The binder covered a surface of the Cellulomonas nitroreductase family deazaflavin-dependent oxidoreductase made up of an arginine-rich helix, neighbouring strands and a loop carrying a phenylalanine. It was a 79-residue minibinder that met the target mainly through its second helix. All structures and binding effects described here were computed, not measured.

Target sequence: MSPSPSSPPTGWRRWFYRAPLGLYRRGLGGMLGSGFVLLTHRGRVTGEPRQAVLEIVEREPTGALTVVAGFGPRTNWYLNVQAHPEVTTQVGKDERPARATVLGPDDAAERMVALAASRPRTARRIARSVGVPVPTGDGPMGSDQGWRAVGEQTLFVRFDPR

Starting binder: MTNEEIIEALEELIKSLEDIEDEFNKKVEDIIDALEEAGELTDETQDFLENMRTLFQVAGIDPIIDKIDEIIAEIKKEQ

Predicted structure:
Amino acid sequence: MSPSPSSPPTGWRRWFYRAPLGLYRRGLGGMLGSGFVLLTHRGRVTGEPRQAVLEIVEREPTGALTVVAGFGPRTNWYLNVQAHPEVTTQVGKDERPARATVLGPDDAAERMVALAASRPRTARRIARSVGVPVPTGDGPMGSDQGWRAVGEQTLFVRFDPR
Amino acid sequence: MTNEEIIEALEELIKSLEDIEDEFNKKVEDIIDALEEAGELTDETQDFLENMRTLFQVAGIDPIIDKIDEIIAEIKKEQ
Repeated sequence: MSPSPSSPPTGWRRWFYRAPLGLYRRGLGGMLGSGFVLLTHRGRVTGEPRQAVLEIVEREPTGALTVVAGFGPRTNWYLNVQAHPEVTTQVGKDERPARATVLGPDDAAERMVALAASRPRTARRIARSVGVPVPTGDGPMGSDQGWRAVGEQTLFVRFDPR
Repeated sequence: MTNEEIIEALEELIKSLEDIEDEFNKKVEDIIDALEEAGELTDETQDFLENMRTLFQVAGIDPIIDKIDEIIAEIKKEQ
């Protein structure tokens, strides 16, 4: 006998799913508000909408957003967007339909080099999370080759607004 | 203590905060793995733990480090 997941009357479970949204909507500093996206994705088996709070690692003038699956290939939202790539993104009050695309390793490597230049703390966090030594840039190989290696192990996902 | 030594200490504090973040992330990852191995991992629980990890980073660790960086920049400007 287990509780039915289709009948979630508990406010605490709703608060867990929406806690980052509540903080985000309060406008805590511009960097917090501009630093993450609320992704609405669908369960790959159930089809039910679910939410993830993701750090935006790159935002393009077109409105495209790029994020990283920091828990690796078993990350729940990552698996779900591959099965159901039509998603919804929300940044601040801007909610948009979008389509998810997993970046290939060459594209990921190029993005990681760029990310290391523009957001070095985020890049170092990613290197640590994928278990690749943080590139130092001290050798003749330079930091670019090391950052490409990090990128090849990194799961980048891009959300293109529709 | 010289301004240079103070900056170095602040940079070491940032490193300590990054180490704390890494340990937190590993503990969350270990919990998810343990739940999966026990057959107790639900989508709801996994989503919560993954969102908690993100919240700790963006609402906790990163703003603190950003503030420390501001302090370092202010000290450098006073030189």

The first candidate carried V28->I, at a helix 1 position with no stable target contact. Bearing this mutation, the binder was predicted to bind more strongly, and it became the current lead. I28 and its neighbour E29 now rested against target F71, suggesting that the extra carbon helped reach the ring.

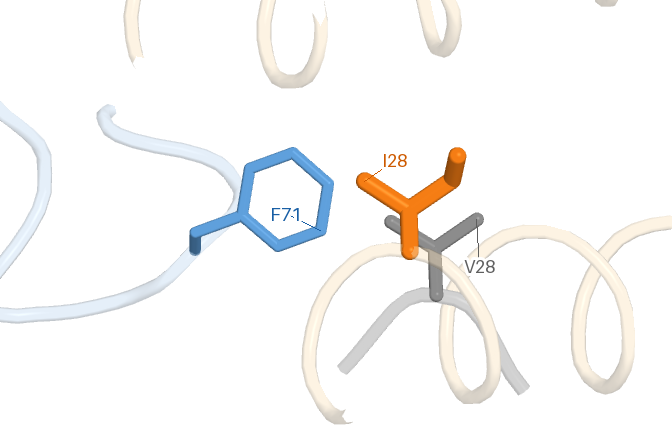
V28->I beside target F71, with the old side chain gray, the new one orange and target residues blue. Here and below, any dashes link polar atoms that lie close in one sampled model; some don't hold up in repeat predictions, and the text doesn't count them.

D22->E/I28->N/Q46->S changed residues that touched target R128, F71 and N76, respectively. The predicted binding outlook was negative. E22 and S46 kept their partners, but polar N28 only grazed F71, and binder E18 and E21 lost their salt bridges to R128. Either loss could have contributed.

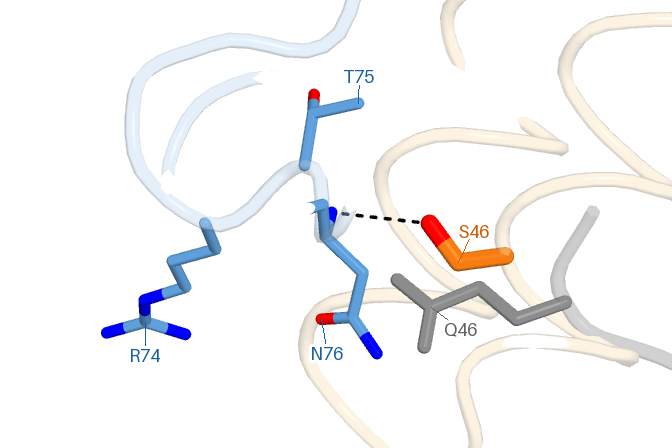
Q46->S with target R74, T75 and N76.

In R53->K/V58->L/I65->K, the arginine had contacted target G70 and F71, the valine F36 and the isoleucine R121. The takeaway was that modelled binding deteriorated. K53 lacked the hydrogen bond to the G70 backbone, other packing around F71 thinned, and K65 brought a probably repulsive charge near target R125 and R128.

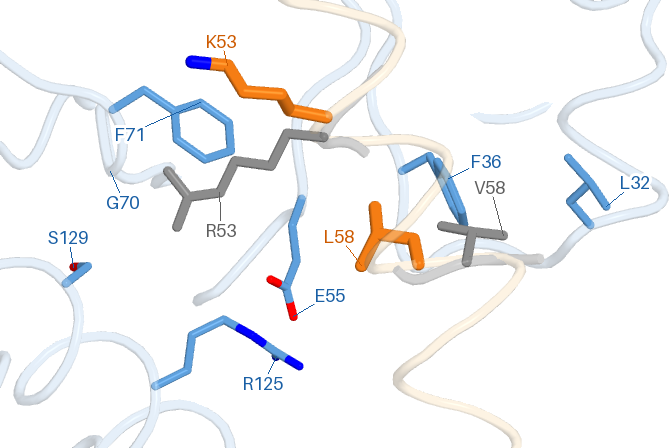
R53->K and V58->L with target F36, E55, G70 and F71.

E40->S/F48->V/Q57->Y replaced a loop residue brushing target P5, a ring lying against target F16 and Y17, and a glutamine that hydrogen-bonded to target E55 and touched R125. After these mutations, the binder was expected to bind far more loosely. S40 and V48 made no lasting contact, and Y57 turned to target F71. The lost aromatic packing and hydrogen bond were both plausible causes.

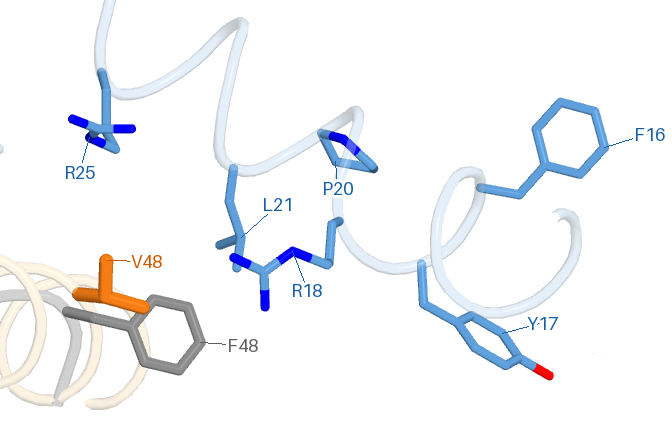
F48->V with target F16, Y17 and P20.

F48->K/E50->I/Q57->N altered the same ring and glutamine, plus binder E50, which lay along target F71, T75 and N76 and hydrogen-bonded to the N76 backbone. In the model, this left the binder far worse at binding. It could not be placed reliably on the target, so no new contacts could explain the result.

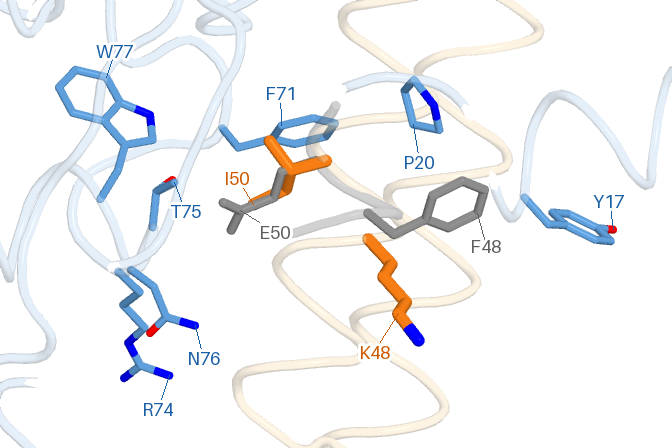
E50->I and F48->K with target Y17, F71, T75 and N76.

In E12->G/E29->Q/V58->L, binder E12 had no regular partner, E29 leaned on target F71 and V58 on target F36. With these mutations in place, the binder was predicted to bind better, and this candidate became the current lead. Q29 only skimmed F71, L58 stayed on F36, and binder F48 left target F16 and Y17. Leucine may have fitted F36 better, but it had also appeared in a losing candidate, and the contacts did not clearly explain the gain.

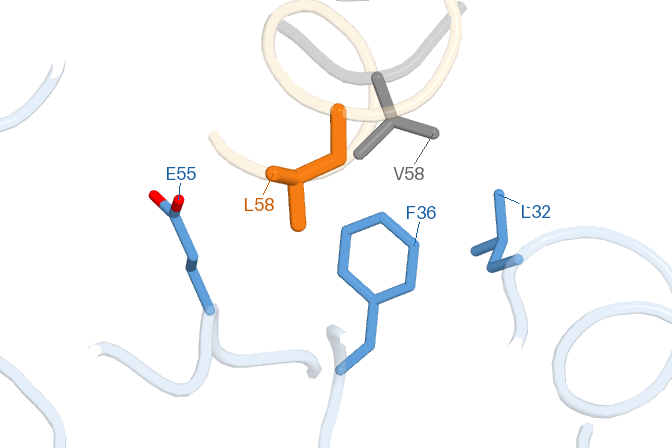
V58->L with target L32, F36 and E55.

I32->K/Q57->P/D66->Y changed a residue with no steady contact, the glutamine bonded to target E55, and an aspartate grazing target R121. With these substitutions, the binder was computed to bind less strongly. K32 and Y66 made only marginal contacts, and P57 lost both E55 and target R125. Proline may also have strained helix 2.

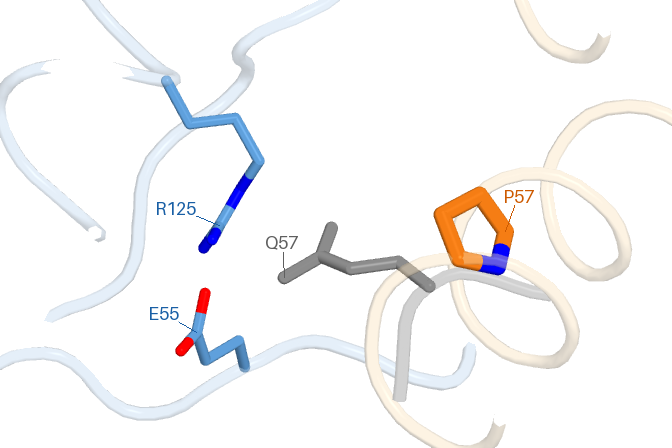
Q57->P with target E55 and R125.

Before D43->E/E50->D/L55->M, binder D43 touched target R50, E50 engaged target T75 and N76, and L55 brushed target Y24, L28 and V53. The predicted outlook was roughly neutral, and the current lead stayed. On the target, E43 now hydrogen-bonded through its backbone to N76, D50 met F71, and M55 met P20 and V53, apparently an even trade.

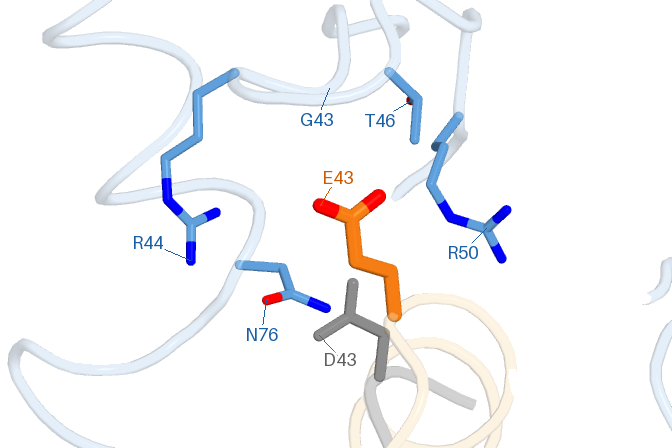
D43->E with target R50 and N76.

E50->D alone shortened the side chain that touched target T75 and bonded to the N76 backbone. Here modelled binding held about steady, and the mutation was not kept. D50 settled against target F71, which perhaps helped offset the lost hydrogen bond.

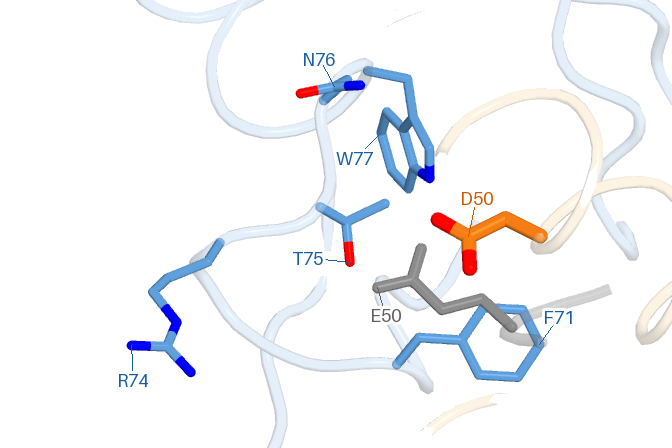
E50->D with target F71, T75 and N76.

In E44->R/R53->Y/I61->W, binder R53 had rested on target F71, while E44 and I61 scarcely reached target R50 and R125. Afterwards, the binder was expected to bind much more loosely. Y53 still met F71, W61 found no partner, and binder D69 lost its salt bridge to target R121. Placing R44 near R50 may have added repulsion, but the contacts only partly explained so large a drop.

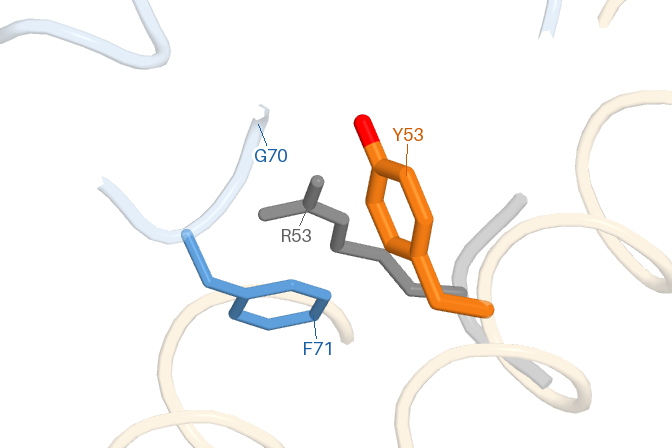
R53->Y with target G70 and F71.

E21->D/R53->L/L58->Y altered a salt bridge to target R125 and the residues lying on target F71 and F36. In the model, the binder emerged far worse at binding. L53 and Y58 kept their aromatic partners, but D21 seemed too short to bridge to R125, and binder Q57 lost its hydrogen bond to target E55, possibly displaced by the adjacent tyrosine.

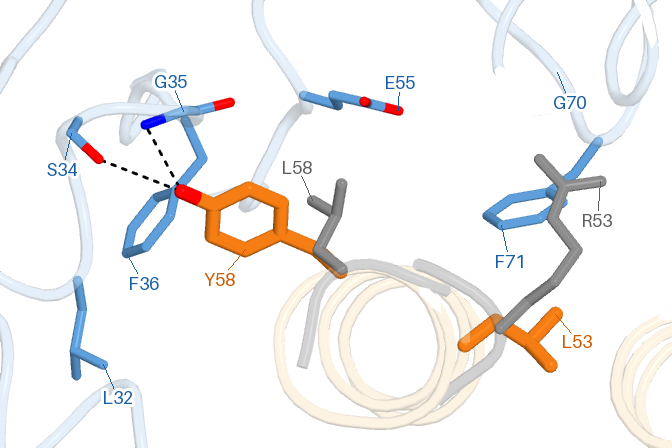
L58->Y and R53->L with target F36, E55 and F71.

Q46->H replaced a helix 2 glutamine that hydrogen-bonded to the backbone of target R74 and touched N76. With histidine in place, predicted binding was far worse. H46 still touched N76 but lost the hydrogen bond, and binder E21 lost its salt bridge to target R125. The rigid ring probably could not position a donor as the flexible amide had.

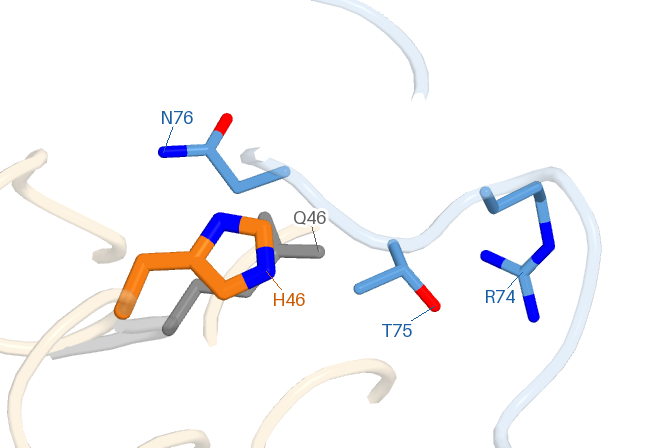
Q46->H with target R74, T75 and N76.

E50->D/A59->V/I65->Y changed the glutamate on target T75 and N76, an alanine without stable contacts, and the isoleucine on target R121. Bearing these mutations, the binder was predicted to bind more strongly and became the current lead. D50 moved to target F71, V59 gained no contact, and Y65 lay against R121. Since E50->D alone had been neutral, the gain probably involved one or both of the other mutations, perhaps through a cation–π interaction between tyrosine and arginine.

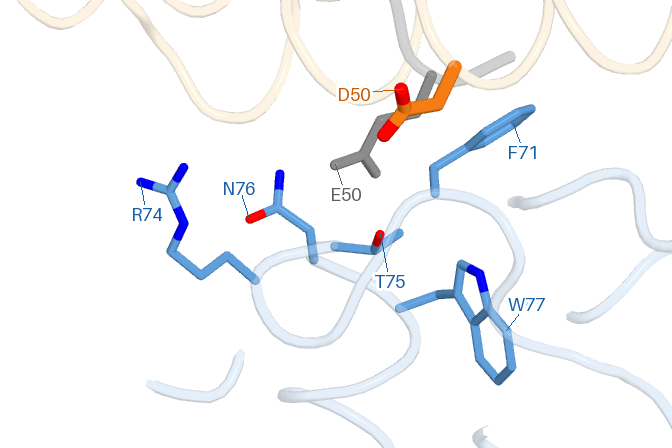
E50->D amid target F71, R74, T75, N76 and W77.

I14->M/E18->L/E21->F replaced a helix 1 contact with target R121 and the glutamates salt-bridged to target R124, R125 and R128. The computed outlook was strongly negative. L18 still touched R128, but M14 and F21 held no target contact. Nonpolar side chains apparently could not substitute for charge pairing here.

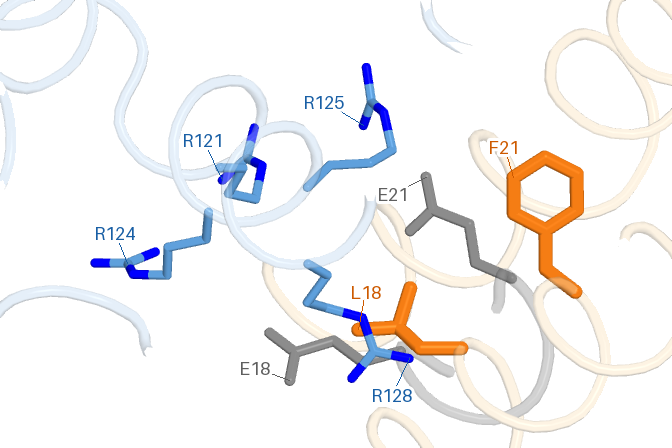
E18->L and E21->F with target R121, R124, R125 and R128.

In D22->R/D50->E/R53->I, binder D22 had paired with target R128, while D50 and R53 sat on target F71. The upshot was that modelled binding deteriorated sharply. The binder shifted position, E50 regained target T75 and N76, and I53 stayed on F71. R22 now faced R128, making repulsion a likely contributor.

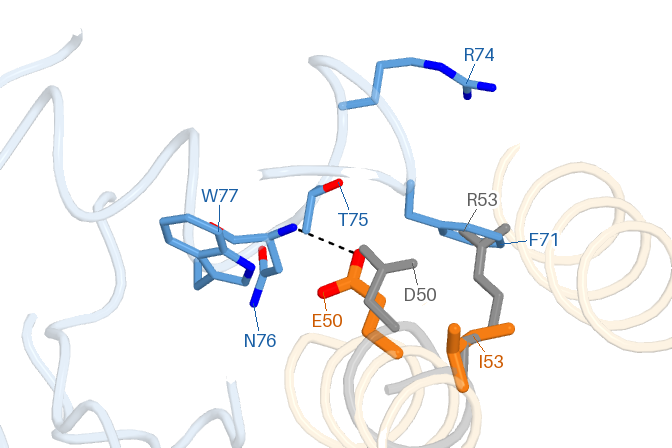
D50->E and R53->I with target F71, T75 and N76.

The best design overall carried E12->G/V28->I/E29->Q/E50->D/V58->L/A59->V/I65->Y. It was predicted to bind far better than the starting binder, with a confidently modelled interface.

Final binder: MTNEEIIEALEGLIKSLEDIEDEFNKKIQDIIDALEEAGELTDETQDFLDNMRTLFQLVGIDPIYDKIDEIIAEIKKEQ

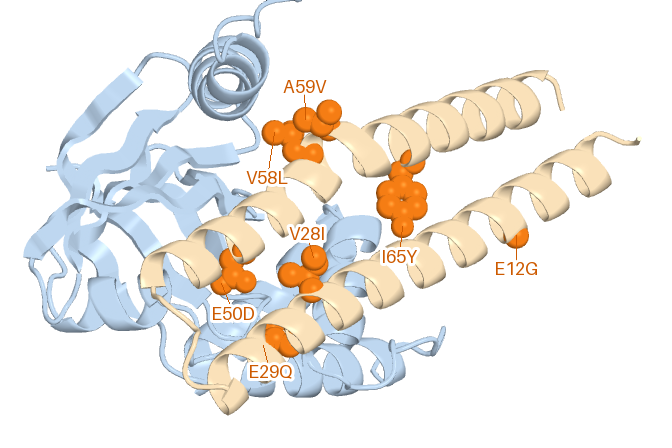
The final complex, with the target pale blue, the binder pale orange and side chains that differ from the start as orange spheres.

The predictions favored acidic side chains facing the target's arginines: binder E18, E21, D22, D62 and D69 along the helix bearing R121, R124, R125 and R128, binder E36 at R74, and binder D47 at R50. They also favored polar side chains that reached hydrogen-bond partners, with binder Q46 on the target R74 backbone, binder N51 and T54 on the target V53 backbone, and binder Q57 on target E55. Of these, only Q46 was mutated alone, and several were never varied.

For packing, the best model placed binder L58 on target F36, binder Y65 on target R121, and binder D50 and R53 on target F71. Position 50 accepted either acid, and isoleucine was preferred to valine at 28, although its F71 contact did not persist. Every candidate that replaced binder R53 or Q57 fared worse, though always alongside other mutations. The predictions argued against histidine at binder position 46, shortening or neutralising the helix 1 glutamates that bridged to the target, and adding positive charge beside its arginines.